The target is a polymerase beta nucleotidyltransferase domain-containing protein from Caldisericota.

Target sequence: MYKIVKDKIQRQKEYIEKAKVYIINLSKRIDIIEAFVIGSVSRGDFNDASDIDVVIIAKKLPKHPIERMKLLYENIPPLIEPKAYTEEEFQRLLKKQNPIAEETVKIGIKIYPTF

Starting minibinder sequence: MSEEEREEEEISEEELKEIIKEAIKELDILLKEAGFTISESEENEIFETLYEIYKSRYANRPSRKSILRFVRRLVKKLAKALIEYYEDEEDEEE

Co-folded model of the target and the binder:
Amino acid sequence: MYKIVKDKIQRQKEYIEKAKVYIINLSKRIDIIEAFVIGSVSRGDFNDASDIDVVIIAKKLPKHPIERMKLLYENIPPLIEPKAYTEEEFQRLLKKQNPIAEETVKIGIKIYPTF
Amino acid sequence: MSEEEREEEEISEEELKEIIKEAIKELDILLKEAGFTISESEENEIFETLYEIYKSRYANRPSRKSILRFVRRLVKKLAKALIEYYEDEEDEEE
């Protein structure tokens, strides 16, 4: 039991580091305001097959969906699932009580800016 | 011999292209249900986009099942975003 908990804490740290690597690379191409890990990794209830859900709030993003997908998925590491919004888009999601936006605020683990 | 061992087989370039083509057919169905169609040029751009995304991810040798799940998930996300985008254009036409 407790060995499984210790291993899971170490695995969580590894997944957070993968998300940070992704965000560092992405920040070279766009102006990221904040980024968070959410979902099962942030809650600690993930497994080896779980996605690493990353929420990105940026100053500017392509409006066209194909262009935004190209940007977010360029050289993307395994398991990373990006969700990117401008500040305006994210505020609209919060006003609508969107589950992703609410989760980000409540349990998001901030990974950007990095030090 | 278990069936899970078959799911670990490395897929060929041709299988990859077939998976993406099937996912684009699903995208087309989703768009048509919402009243939209895409041009052959747009389909080609989506194919190239998914192919490039997959090549990056494939380098880490995911299972066949995980690749299918990933590509279909991307298509559903793209469909939702395209529908919203096209609806905004229709509202602009008067």

All structures and binding outcomes here are computed predictions, and none has been measured.

## Round 1

What happens when the starting binder takes two substitutions, isoleucine 53 to alanine in helix 3 and arginine 73 to lysine in helix 4?

Result: Predicted binding is stronger. Ala53 still touches target Tyr73 but gives up Met69, which binder Thr49 picks up. Lys73 preserves the salt bridge to target Asp51, and binder Arg57 adds another. The smaller alanine may let helix 3 settle better, though neither substitution is tested alone. This design becomes the incumbent, the basis for further rounds until something outperforms it.

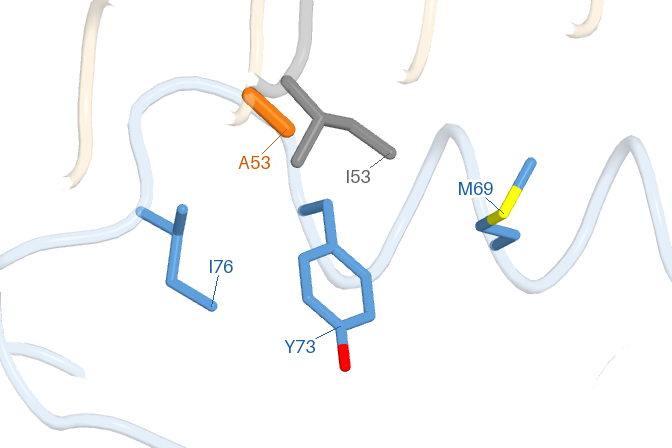
Isoleucine 53 to alanine, with the old side chain gray, the new one orange, and target Met69, Tyr73 and Ile76 blue. Dashes in these pictures mark polar contacts in a single prediction; the text goes by what most predictions agree on, which may be fewer bonds.

## Round 2

How does the incumbent respond to asparagine 60 to glutamine, in a loop, plus phenylalanine 70 to glutamine, in helix 4?

Result: The pair is predicted to be neutral and is not kept. Gln60 gains a hydrogen bond to target Lys18, while position 70 leaves target Tyr73 and only grazes Asp51 and Leu79. Gains and losses may cancel.

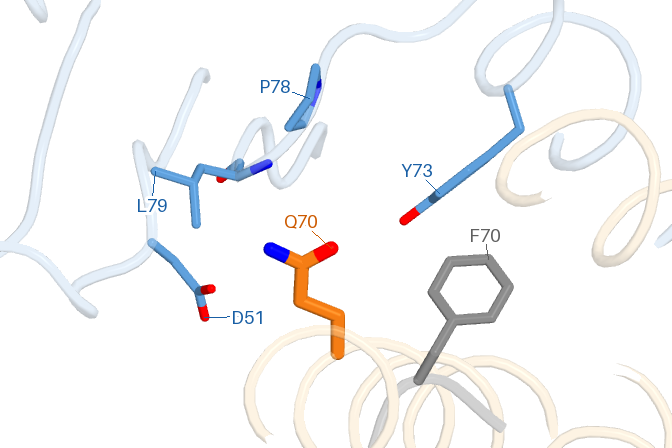
Phenylalanine 70 to glutamine, with target Asp51, Tyr73 and Leu79.

## Round 3

What follows from lysine 73 to alanine and tyrosine 85 to valine, both in helix 4?

Result: Predicted binding is weaker. Alanine cannot make the salt bridge to target Asp51. Valine reaches only target Pro65, whereas the tyrosine ring also covered Lys63 and His64. Either loss could be responsible.

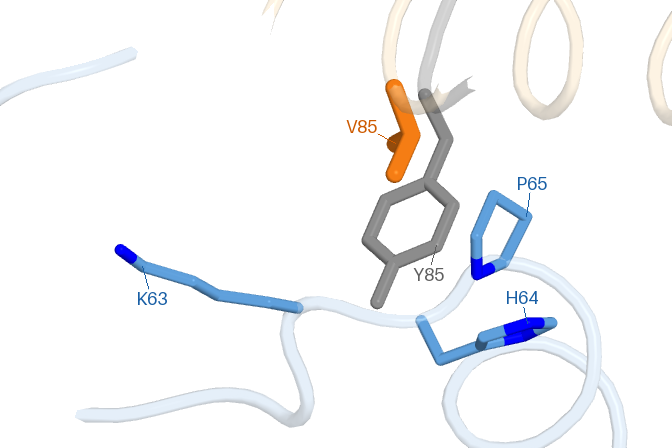
Tyrosine 85 to valine, with target Lys63, His64 and Pro65.

## Round 4

How does the binder fare with glutamate 42 to alanine in helix 3 and tyrosine 85 to phenylalanine?

Result: The combination is predicted to be deleterious. Phe85 retains all of tyrosine's partners, but Ala42 only brushes target Ile66, which glutamate lay against. The cost could come from that lost packing, the lost charge or the missing tyrosine hydroxyl.

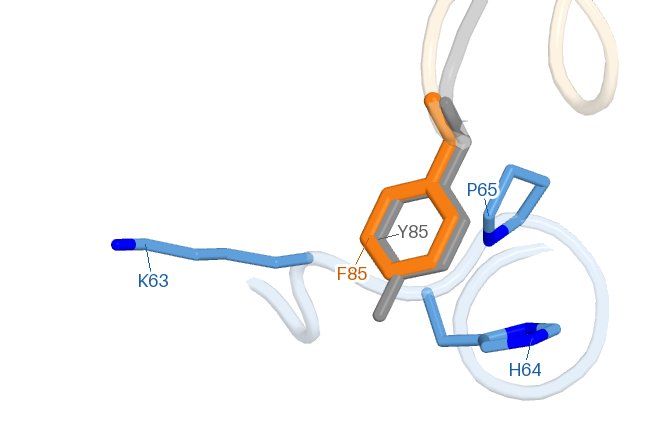
Tyrosine 85 to phenylalanine, beside target Lys63, His64 and Pro65.

## Round 5

What is the effect of serine 56 to aspartate in helix 3 with leucine 78 to phenylalanine in helix 4?

Result: Predicted binding is much weaker. Leu78 nestled against target Pro65, Ile66 and Met69; the ring keeps only Met69 and shifts toward Tyr73, suggesting a poor fit. Asp56 loses serine's contact with target Asn75 and its hydrogen bond to the Ile76 backbone. Binder Arg57 also loses several contacts.

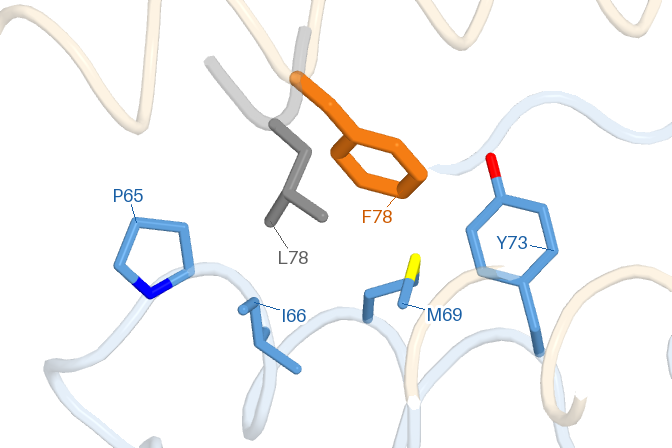
Leucine 78 to phenylalanine, with target Pro65, Ile66, Met69 and Tyr73.

## Round 6

Suppose helix 3 takes isoleucine 46 to methionine and arginine 57 to tryptophan. What happens?

Result: The model predicts weaker binding. Met46 adds target Met69 to its Ile66 contact. Trp57 stays against target Pro78 and Leu79 but forfeits the Asp51 salt bridge and hydrogen bonds to the Leu79 and Ile80 backbone. Those losses need not be the cause, since accommodating either new side chain could also carry a cost.

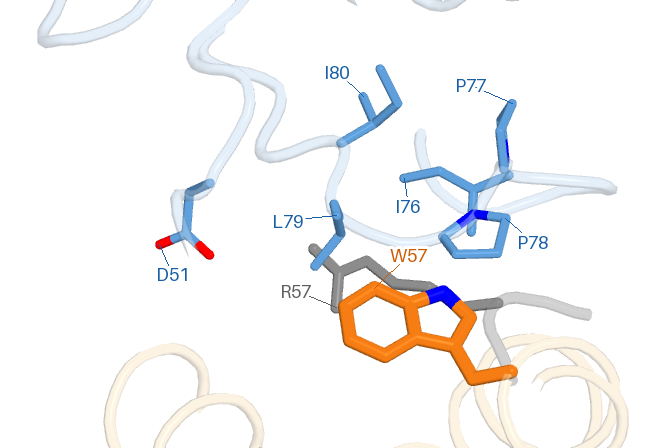
Arginine 57 to tryptophan, with target Asp51, Pro78, Leu79 and Ile80.

## Round 7

What comes of glutamate 42 to methionine together with leucine 82 to glutamine in helix 4?

Result: Predicted binding is far weaker. The complex cannot be modelled reliably, so the new contacts are unknown. Glu42 had rested on target Ile66, and Leu82 on Pro65 and Ile66. A polar amide plausibly suits that nonpolar surface poorly, though Met42 may contribute.

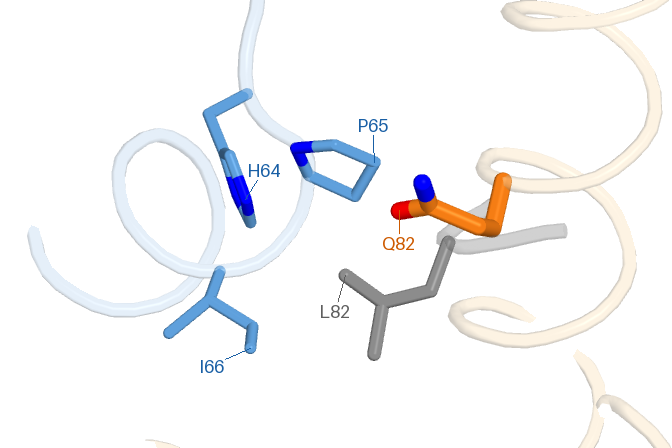
Leucine 82 to glutamine, with target His64, Pro65 and Ile66.

## Round 8

How do arginine 69 to threonine and glutamate 92 to lysine, both in helix 4, affect the design?

Result: Predicted binding is essentially unchanged, and the incumbent stays. Thr69 drops arginine's faint contacts with target Ala49 and Asp51. Lys92 replaces a salt bridge to target Lys63 with a pairing of like charges. These interactions appear to matter little, perhaps because water screens them.

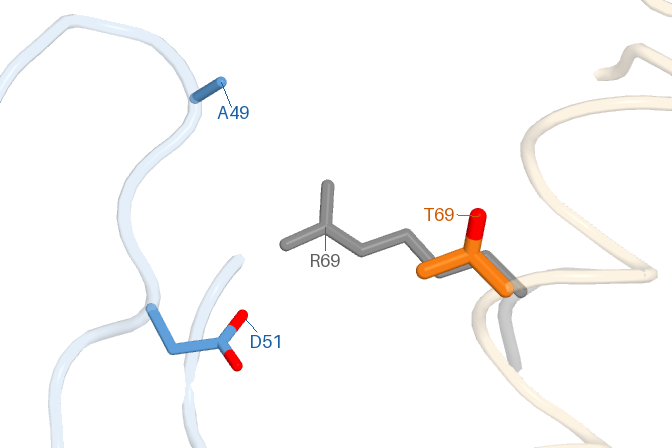
Arginine 69 to threonine, with target Ala49 and Asp51.

## Round 9

What about glutamate 42 to aspartate with lysine 73 to arginine?

Result: These substitutions are predicted to be neutral. Asp42 still lies against target Ile66, and Arg73 still pairs with target Asp51. Both charges are conserved. The tolerance of arginine hints that the gain in round 1 owes more to Ala53.

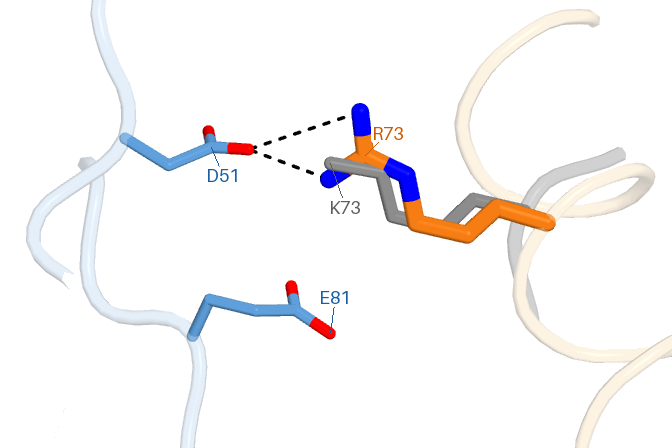
Lysine 73 to arginine, with target Asp51 and Glu81.

## Round 10

What is expected from arginine 57 to lysine and phenylalanine 70 to tyrosine?

Result: Predicted binding holds steady. Lys57 abandons arginine's whole network and merely skims target Asn75. Tyr70 moves from target Tyr73 to Asp51 and Leu79, while binder Lys73 gains a salt bridge to target Glu81. The Arg57 network therefore seems replaceable, and its loss alone is an incomplete explanation for round 6.

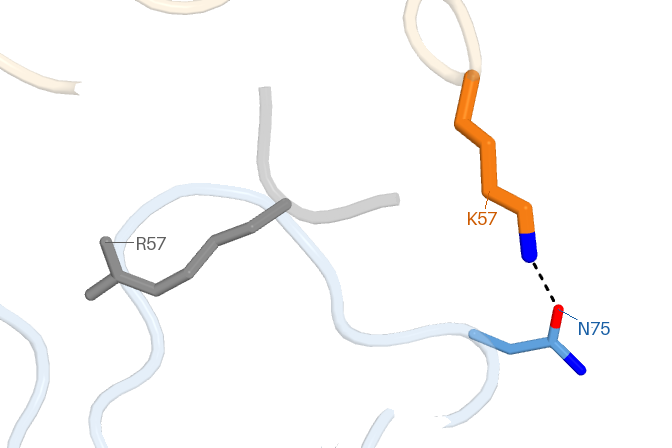
Arginine 57 to lysine near target Asn75, with the old binder laid onto the new pose.

## Round 11

How does glutamate 45 to alanine in helix 3 combine with lysine 73 to arginine?

Result: The predicted effect is neutral. Ala45 removes a negative charge near target Glu67, and Arg73 bridges both target Asp51 and Glu81. Both changes look electrostatically helpful, so the contacts do not explain the lack of gain.

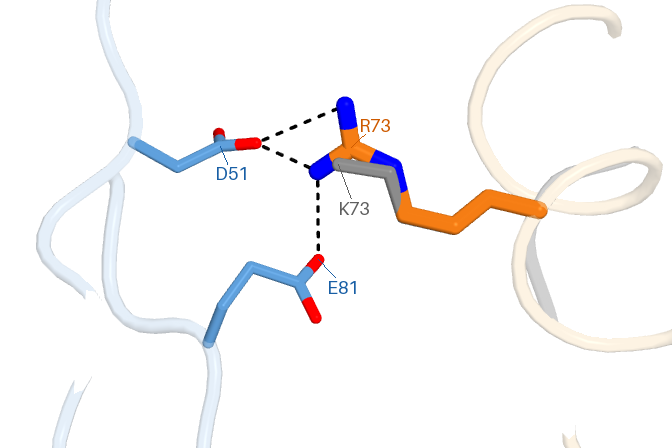
Lysine 73 to arginine, beside target Asp51 and Glu81.

## Round 12

What happens with glutamate 42 to valine and lysine 73 to histidine?

Result: Binding is predicted to weaken. Val42 makes only marginal contact with target Ile66. His73 hydrogen-bonds to target Glu81 but loses the Asp51 salt bridge. Histidine is shorter than lysine and mostly uncharged, which may suit these acidic partners less well.

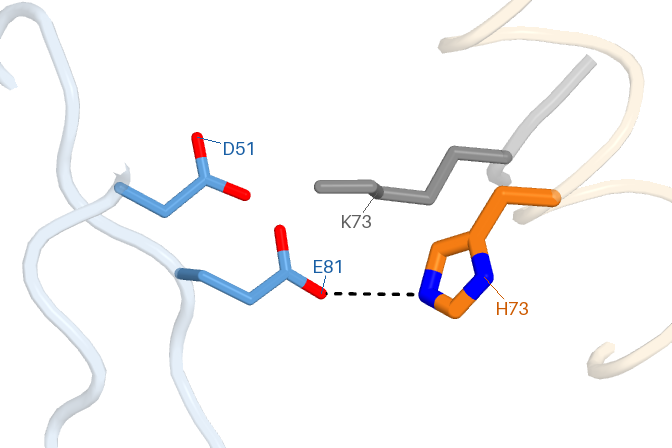
Lysine 73 to histidine, with target Asp51 and Glu81.

## Round 13

How does helix 4 respond to leucine 74 to phenylalanine and leucine 82 to phenylalanine?

Result: The pair is predicted to be strongly deleterious. Phe74 adds target Met69 to Tyr73, and Phe82 adds target His64 to Pro65 and Ile66. However, binder Thr49 and Leu78 both lose Met69, suggesting that the extra bulk displaces existing packing.

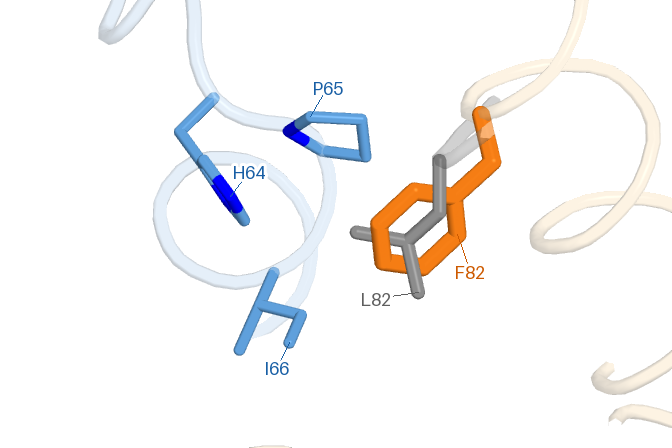
Leucine 82 to phenylalanine, with target His64, Pro65 and Ile66.

## Round 14

What follows from leucine 78 to methionine and tyrosine 85 to methionine?

Result: Weaker binding is predicted. Met78 keeps leucine's partners, target Pro65, Ile66 and Met69. Met85 holds target His64 and Pro65 but lets go of Lys63. Flexible chains may fill these sites less snugly than a branched leucine and a flat ring.

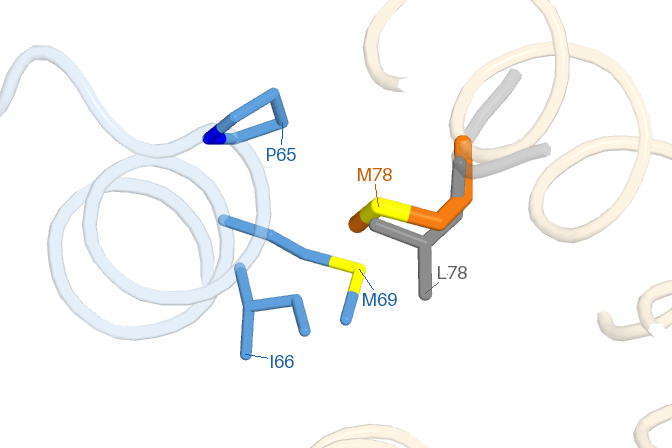
Leucine 78 to methionine, with target Pro65, Ile66 and Met69.

## Round 15

What do glutamate 42 to isoleucine and isoleucine 46 to lysine do together?

Result: Predicted binding falls sharply. Ile42 hardly reaches target Ile66. Lys46 still touches that residue but brings a charge to a hydrophobic surface, where shedding water is probably costly.

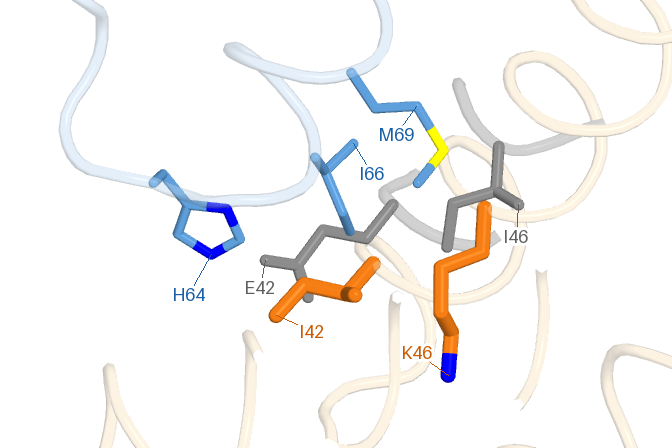
Isoleucine 46 to lysine and glutamate 42 to isoleucine, with target His64, Ile66 and Met69.

## Round 16

How does the design fare with threonine 49 to glutamate in helix 3 and alanine 81 to methionine in helix 4?

Result: Predicted binding is much weaker. Glu49 loses target Met69 and lies against Lys70 without forming a salt bridge. Met81 touches only target Pro65, as alanine did. Both side chains grow without finding new partners, so crowding is a plausible cause.

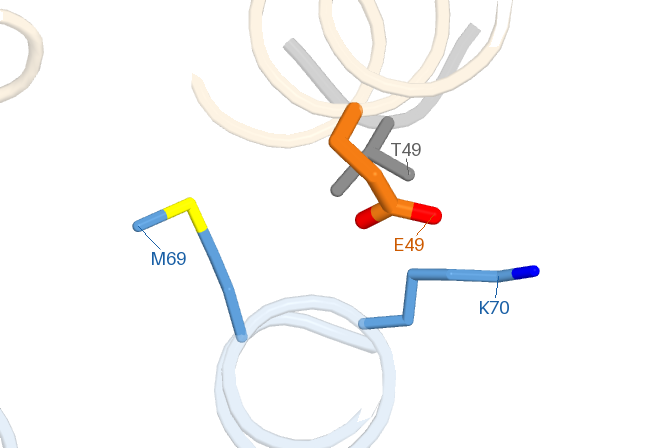
Threonine 49 to glutamate, with target Met69 and Lys70.

## Round 17

What is the outcome of arginine 69 to phenylalanine with tyrosine 85 to isoleucine?

Result: The substitutions are predicted to be deleterious. Phe69 has no lasting target contact, and Ile85 keeps target Lys63 and Pro65 but loses His64. Since losing Arg69 was tolerated in round 8, position 85 is the likelier cause.

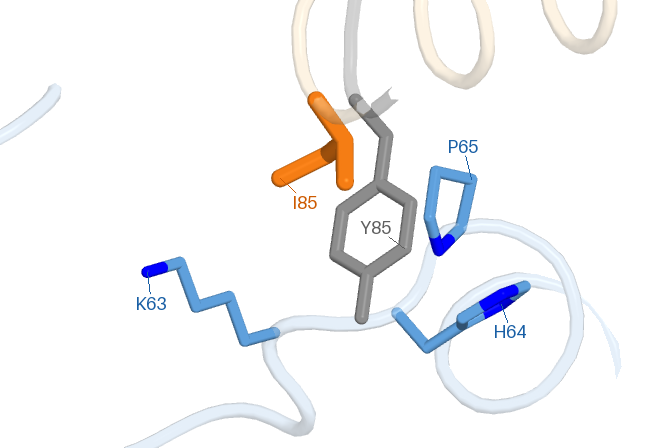
Tyrosine 85 to isoleucine, with target Lys63, His64 and Pro65.

## Round 18

What happens when helix 3 takes leucine 50 to glutamate and serine 56 to glutamine?

Result: Predicted binding is weaker. Gln56 hydrogen-bonds to the backbone of target Asn75 and Ile76, while Glu50 loses leucine's light touch on target Met69. The contacts explain little here; the new charge may disturb the binder's own packing.

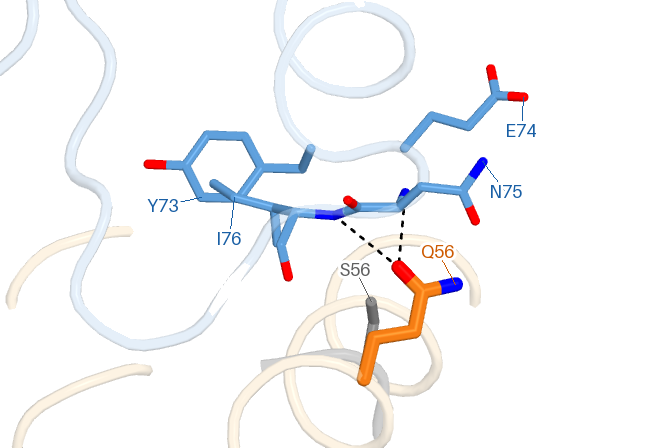
Serine 56 to glutamine, with target Tyr73, Asn75 and Ile76.

## Round 19

What comes of phenylalanine 70 to glutamine paired with leucine 74 to alanine?

Result: The pair is predicted to be beneficial and is kept. Gln70 leaves target Tyr73 to rest on Leu79 and hydrogen-bond to its backbone, while Ala74 maintains contact with Tyr73. Binder Ile46 gains target Met69, and binder Arg69 bonds to the target's Ala49 backbone, although Ser56 and Arg57 of the binder lose contacts. Gln70 was part of a neutral pair in round 2, so the smaller Ala74 may give it room to settle.

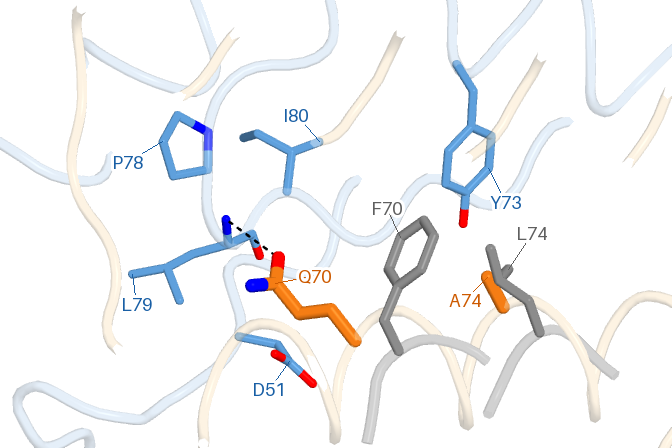
Phenylalanine 70 to glutamine and leucine 74 to alanine, with target Asp51, Tyr73 and Leu79.

## What the predictions favor

The best design comes from round 19 and carries Ala53, Gln70, Lys73 and Ala74. Its modelled interface is confident, and its predicted binding is far stronger than that of the starting binder.

Final sequence: MSEEEREEEEISEEELKEIIKEAIKELDILLKEAGFTISESEENEIFETLYEAYKSRYANRPSRKSILRQVRKAVKKLAKALIEYYEDEEDEEE

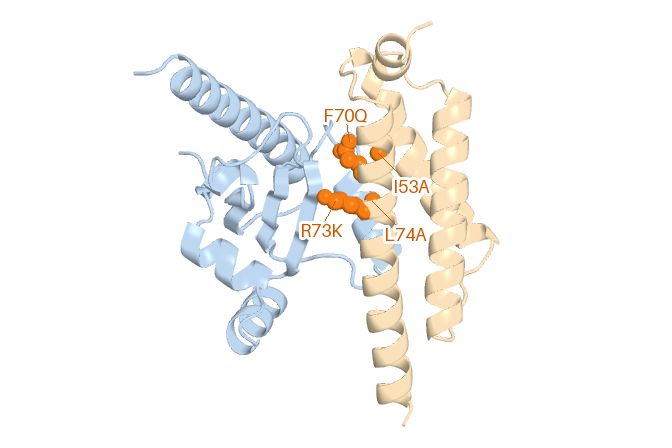
The final complex, with the target pale blue, the binder pale orange and the side chains that differ from the start as orange spheres.

Because substitutions come in pairs, preferences at single positions are inferences. The predictions favor a close hydrophobic fit over target Pro65, Ile66 and Met69, supplied by binder Ile46, Leu78 and Leu82, with compact Thr49 and Ala81 alongside. Tyrosine is favored at binder position 85, covering target Lys63, His64 and Pro65, and an acidic residue at binder position 42.

Against target Tyr73, the predictions favor small side chains at binder positions 53 and 74. Nearby polar contacts come from binder Gln70 to the target's Leu79 backbone, binder Lys77 (never varied) to target Glu81 and the Pro82 backbone, and lysine or arginine at binder position 73 to target Asp51.

The changes to avoid, by these predictions, are bulky rings at binder positions 74, 78 and 82, longer side chains at 49 and 81, charged or polar replacements at 46, 50 and 82, and loss of the positive charge at 73.